Interviewer: A lone tryptophan sits on a strand near the end of our target, a bacteriophage T5 Orf172 DNA-binding domain-containing protein from Vibrio.

The target sequence: MDGYIYILSNKAMPGLLKIGTTTDIEGRLSSLFNTSVPYPFTLLFYSQVMESYRAETEIFNRLNAYRCNDSREFFEIDLDKAKAVVSSVIEEINGLYVDEGLDRYYNVWTCPD

The starting minibinder: QRERERVRGMQLQIKPRENKDGTVTARVKYNIIFDNGEELEVHDLMTYPMPRPEDEDKKAQEIVEKVKEKARELAR

Predicted complex (target, then binder):
């Protein structure tokens, strides 16, 4: 199942990150801004993943020590550590869909102003 | 302003890998910096037929243009 893994923050909950999966980033952000929160969630990261359920399960397992409680998808972890774990899981899963015959060219661009 | 109205800058990395079936899957990673100082990191996968060697730069530029368009959509 294709989908996205996302990382969100909220001004009302400093030190916490919400990590989850969706097929529609914009729709998820819209639905999360409801009467239960005083500020909209801020999107900090998202990535395409080929098996979103599997990715979410593995991410939550690896981040369990930082998870606020088992009933909610909030983690007490800094963004860089969260991105490192999430990216590692996504690369492992997406690597199953990308063959080993690696093409070695790659590029880095900076968008000029 | 608190809103993400304009893209101030962006860093982009494209890592293409050739698949056994002759297609290429590129891991496209970009970090968008908005005028309000906020940042967003995005990772996409794009799969396309293996370009001829003379078309590799053109394909990379096509990806850059798609990413720029996406970044503008993410600016609100």
């Amino acid at each position: 199942m294709d989908g996205y893994i996302y990382i969100l923050s909220n001004k009302a909950m400093p030190g916490l990150l919400k990590i989850g999966t969706t097929t529609d980033i914009e729709g998820r952000l819209s639905s999360l801004f409801n009467t239960s929160v005083p500020y909209p969630f801020t999107l900090l990261f998202y990535s395409q993943v080929m098996e979103s359920y599997r990715a979410e399960t593995e991410i939550f397992n690896r981040l369990n020590a930082y998870r606020c409680n088992d009933s909610r998808e909030f983690f007490e972890i800094d963004l860089d550590k969260a991105k490192a774990v999430v990216s590692s899981v996504i690369e492992e899963i997406n690597g199953l869909y990308v063959d080993e015959g690696l093409d070695r060219y790659y590029n880095v661009w900076t968008c000029p102003d | 302003q608190r809103e993400r109205e304009r893209v101030r800058g962006m860093q982009l990395q494209i890592k293409p890998r050739e698949n056994k079936d002759g297609t290429v899957t590129a891991r496209v990673k970009y970090n968008i910096i908005f005028d309000n100082g906020e940042e967003l990191e995005v990772h996409d996968l794009m799969t396309y037929p293996m370009p001829r060697p003379e078309d590799e730069d053109k394909k990379a530029q096509e990806i850059v243009e798609k990413v720029k368009e996406k970044a503008r959509e993410l600016a609100r």

How do they meet?

Designer: The binder's first strand lies by that tryptophan, target W109, while its third strand pairs with target L44, Y46 and Q48. All structures and binding changes here are computed, not measured, and reflect how a prediction model rates each variant's interface.

Interviewer: What comes of the first step, with binder mutations E18L, K20R and L40F?

Designer: Predicted affinity decreases sharply. L40, on the third strand, originally rests against target L43, L44, F45 and Y46. A rigid ring may fit poorly there, but the variant cannot be placed reliably, so the cause is uncertain.

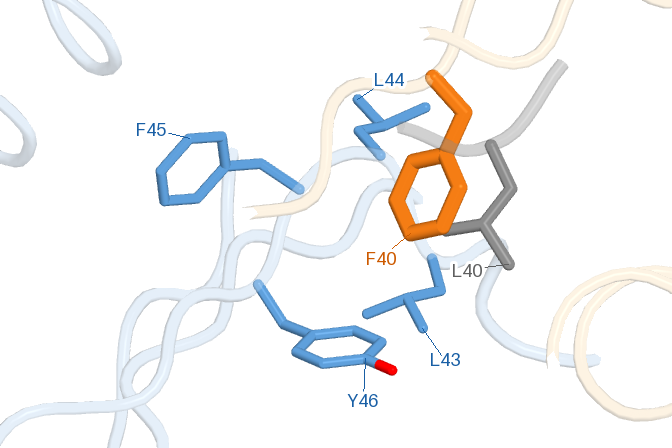
L40F beside target L43, L44, F45 and Y46, with the old side chain gray, the new one orange and target residues blue. Each close-up shows one of several predicted models, with close polar atoms joined by dashes; the text goes by what most predictions agree on, which may be fewer bonds.

Interviewer: Back on the starting design, what about Q11R, L12Q and E39R?

Designer: They are predicted to be very harmful. L12 leans on target W109, whereas glutamine finds no lasting partner, and positions 11 and 39 only graze the target either way. Losing a hydrophobic side chain on the first strand plausibly contributes.

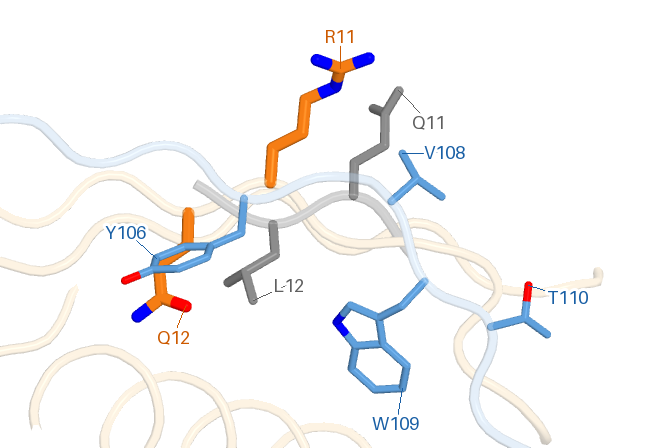
L12Q and Q11R beside target Y106, V108, W109 and T110.

Interviewer: And E18K, R27K and L40M?

Designer: Predicted affinity decreases. K18 gains a backbone hydrogen bond with target D99, and K27 a salt bridge with target E91, while M40 keeps only target L43 of leucine's partners. These mixed changes don't settle the cause.

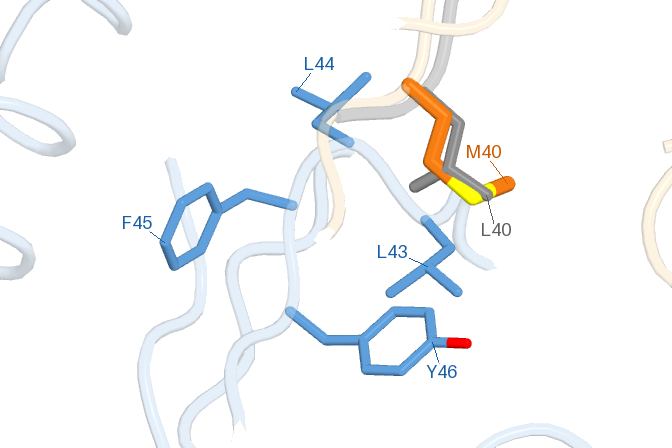
L40M with target L43, L44, F45 and Y46.

Interviewer: How do L12I, P16V and A60V fare?

Designer: They are predicted to be helpful, and this becomes the running best. I12 trades packing on target W109 for backbone pairing with target V108. Where P16 touched target Y105, V16 pairs with target R104 and joins the helix's V60 against target Y106. Proline lacks an amide hydrogen, so replacing it may let the strands zip together, though no mutation is isolated.

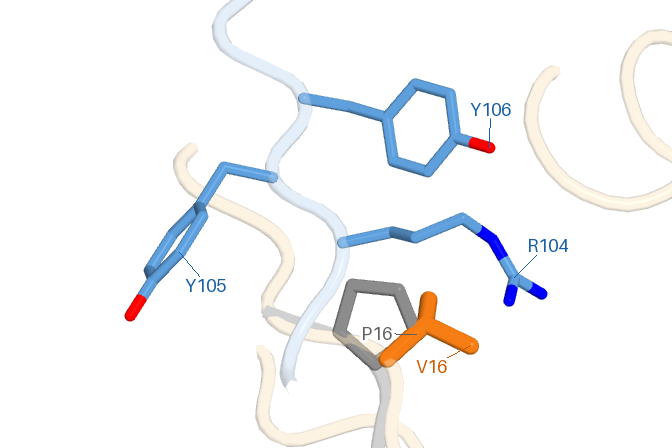
P16V beside target R104, Y105 and Y106.

Interviewer: Building on that, what do Q13N, D44E and L45I do?

Designer: Predicted affinity increases, and all three join the running best. N13 hydrogen-bonds to target N107, which glutamine only brushed. I45 leaves target M50, stays against target N94 and adds a backbone hydrogen bond to target Q48, while position 44 remains peripheral. Better hydrogen bonding along both strands may explain the gain.

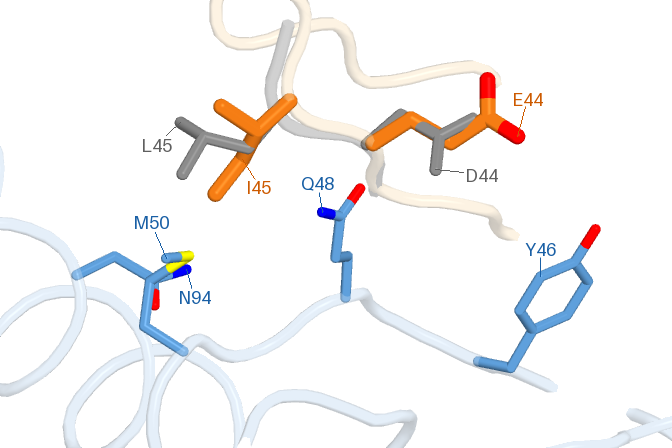
L45I and D44E near target Y46, Q48, M50 and N94.

Interviewer: What about E18D, V24A and H43R?

Designer: This step is predicted to be harmful. R43 keeps histidine's contacts and adds bonds to target S87 and E91, and position 24 stays clear of the target. However, D18 loses glutamate's salt bridge with target R104, perhaps because it is shorter, and nearby R17 and K20 lose hydrogen bonds to target D99.

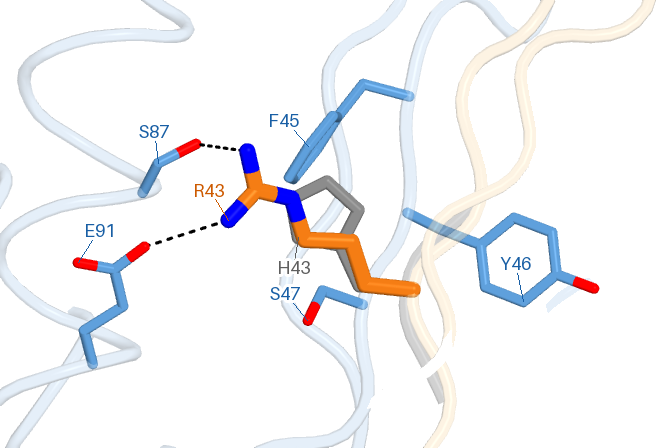
H43R among target F45, Y46, S47, S87 and E91.

Interviewer: Suppose the mutations are V7A, I14K and R72H?

Designer: Predicted affinity decreases steeply. I14 pairs with the backbone of target Y106 and lysine does not, while A7 and H72 both let go of target P112. M10 also unpairs from target T110, suggesting a wider loosening of the first strand.

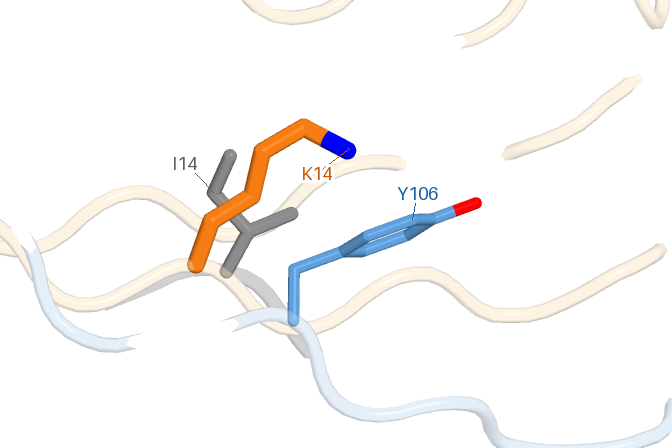
I14K beside target Y106.

Interviewer: And Q1L, L40F and E56K?

Designer: They are predicted to be very harmful, with no trustworthy bound arrangement. In the running best, the helix's E56 bonds to target R104 and Y106, so lysine could be repelled by that arginine. The ring at 40 is another suspect, whereas Q1 has no stable contact to lose.

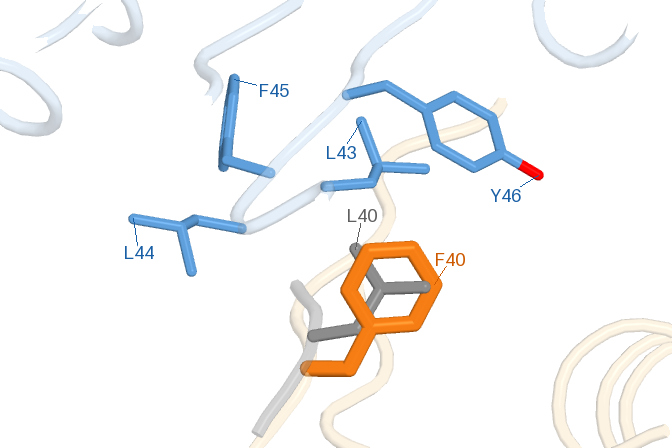
L40F near target L43, L44, F45 and Y46.

Interviewer: What happens with R6M, E38T and L40Y?

Designer: There is a large decrease in predicted affinity. Y40 touches target L43 and L44 but loses target F45, and the binder's R4 and K29 lose their bonds to the target. Positions 6 and 38 hardly participate, so the bulky ring may be shifting the binder.

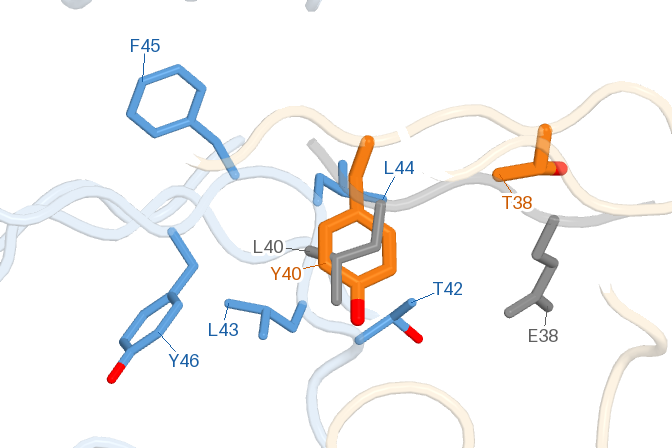
L40Y and E38T with target T42, L43, L44, F45 and Y46.

Interviewer: How about M10F, I12L and L40N?

Designer: That combination is predicted to be very harmful. F10 and L12 preserve their backbone pairing, but N40 only skims target L43 and L44, and neighboring E41 unpairs from target L44. A polar amide probably suits this hydrophobic patch poorly.

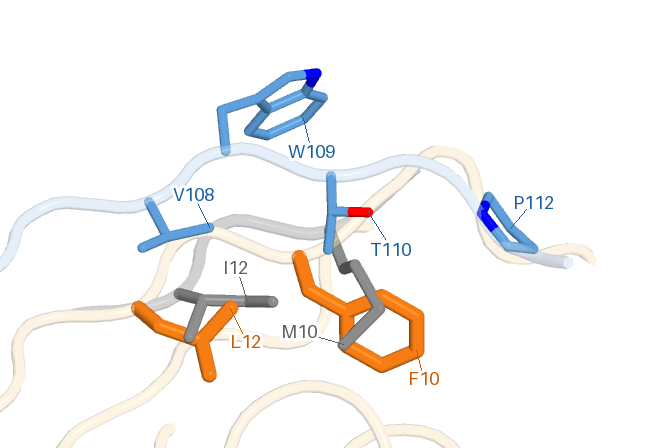
M10F and I12L beside target V108, W109, T110 and P112.

Interviewer: What follows from R4H, E18Q and L40F?

Designer: Predicted affinity decreases greatly. H4 loses arginine's hydrogen bond to the backbone of target L43, and neutral Q18 loses the salt bridge with target R104. F40 does lie against target L43 through Y46, so covering that patch is apparently not enough.

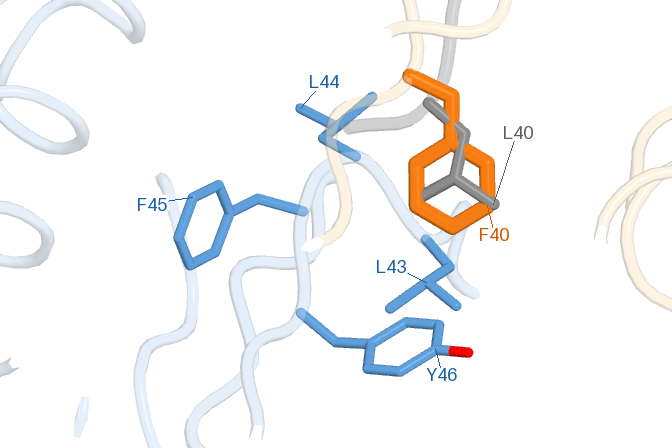
L40F alongside target L43, L44, F45 and Y46.

Interviewer: And Q11D, E18D and H43R?

Designer: The step is predicted to be harmful. D11 still touches target W109 but cannot donate glutamine's hydrogen bond to the backbone of target V108. D18 again misses target R104. R43 adds a hydrogen bond to target S87, seemingly without compensating.

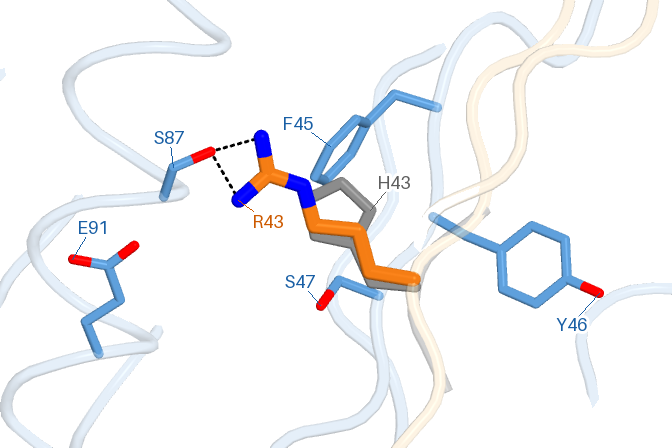
H43R with target F45, Y46, S47, S87 and E91.

Interviewer: What do T25I, E41V and E44R bring?

Designer: A steep decrease in predicted affinity. V41 keeps the backbone pairing but forfeits glutamate's salt bridge with target K83, and I25 has less contact with target V98 than threonine. Those losses may outweigh R44's new hydrogen bond to target Y4.

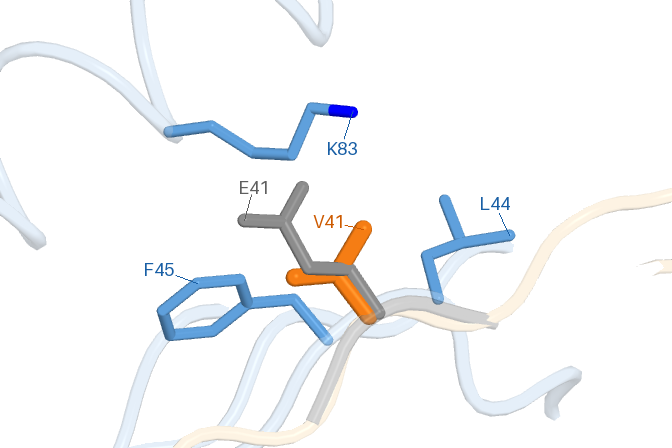
E41V beside target L44, F45 and K83.

Interviewer: How do Q11R, E56D and R72N compare with the running best?

Designer: Predicted affinity decreases. D56 retains the bonds to target R104 and Y106, so the likelier causes are R11 losing the hydrogen bond to target V108 and the shorter N72 scarcely reaching target P112.

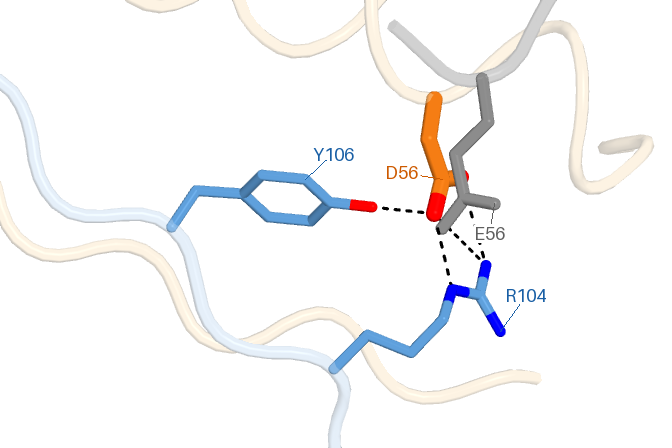
E56D with target R104 and Y106.

Interviewer: What about Q1E, V16I and L40V?

Designer: They are predicted to be harmless but no improvement, so the running best stands. E1 just brushes target K11, and I16 still pairs with target R104 and touches target Y106. V40 contacts only target L43, suggesting that a compact, branched hydrophobic side chain matters more here than broad coverage.

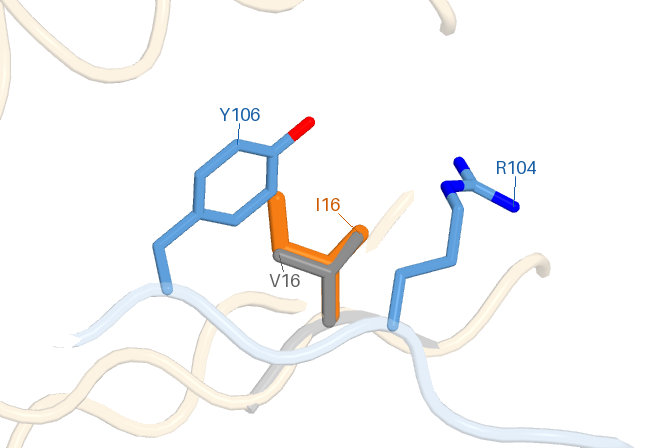
V16I beside target R104 and Y106.

Interviewer: And Q11M, E18K and I33L?

Designer: These are predicted to be harmful. M11 stays on target W109 without the hydrogen bond to target V108, K18 gives up the salt bridge with target R104, and L33, on the second strand, loses isoleucine's contact with target W109. Any of these could contribute.

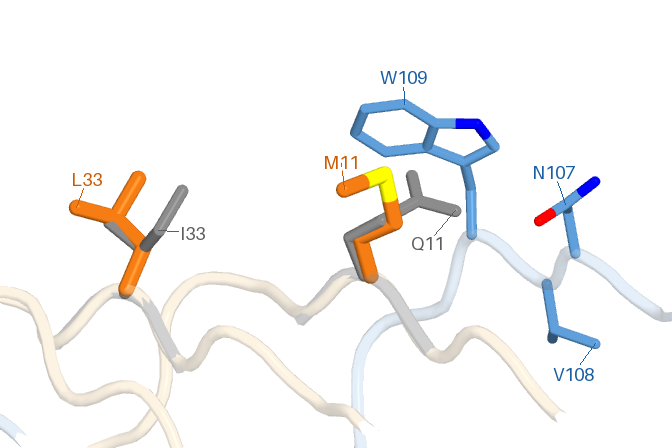
Q11M and I33L near target N107, V108 and W109.

Interviewer: Which design is best overall?

Designer: The one carrying L12I, Q13N, P16V, D44E, L45I and A60V. Its predicted affinity exceeds the starting design's, and its interface is modelled with confidence.

Its sequence: QRERERVRGMQINIKVRENKDGTVTARVKYNIIFDNGEELEVHEIMTYPMPRPEDEDKKVQEIVEKVKEKARELAR

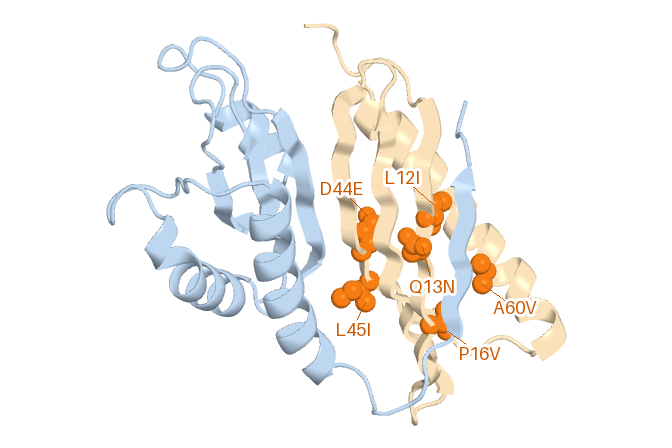
The final complex, with the target pale blue, the binder pale orange and side chains that differ from the start as orange spheres.

Interviewer: So what does this target want from a binder?

Designer: The predictions favor backbone pairing along two target strands: binder positions 10, 12, 14 and 16 against target R104 to T110, and binder 41 and 43 against target L44 to Q48. Because mutations come in groups, individual preferences are inferences. Branched hydrophobic side chains appear to suit binder 12, 14, 16 and 45, with leucine or valine at 40. Around them, I33 meets target W109, V60 meets target Y106, and V7 and R72 meet target P112.

Among polar side chains, the predictions favor hydrogen-bonding amides at binder 11 and 13, glutamate at 18 and an acid at 56 for target R104, and glutamate at 41 for target K83. They disfavor aromatic or polar residues at binder 40, proline at 16, polar or charged residues at 12 and 14, and removing the acids that face the target's positive charges.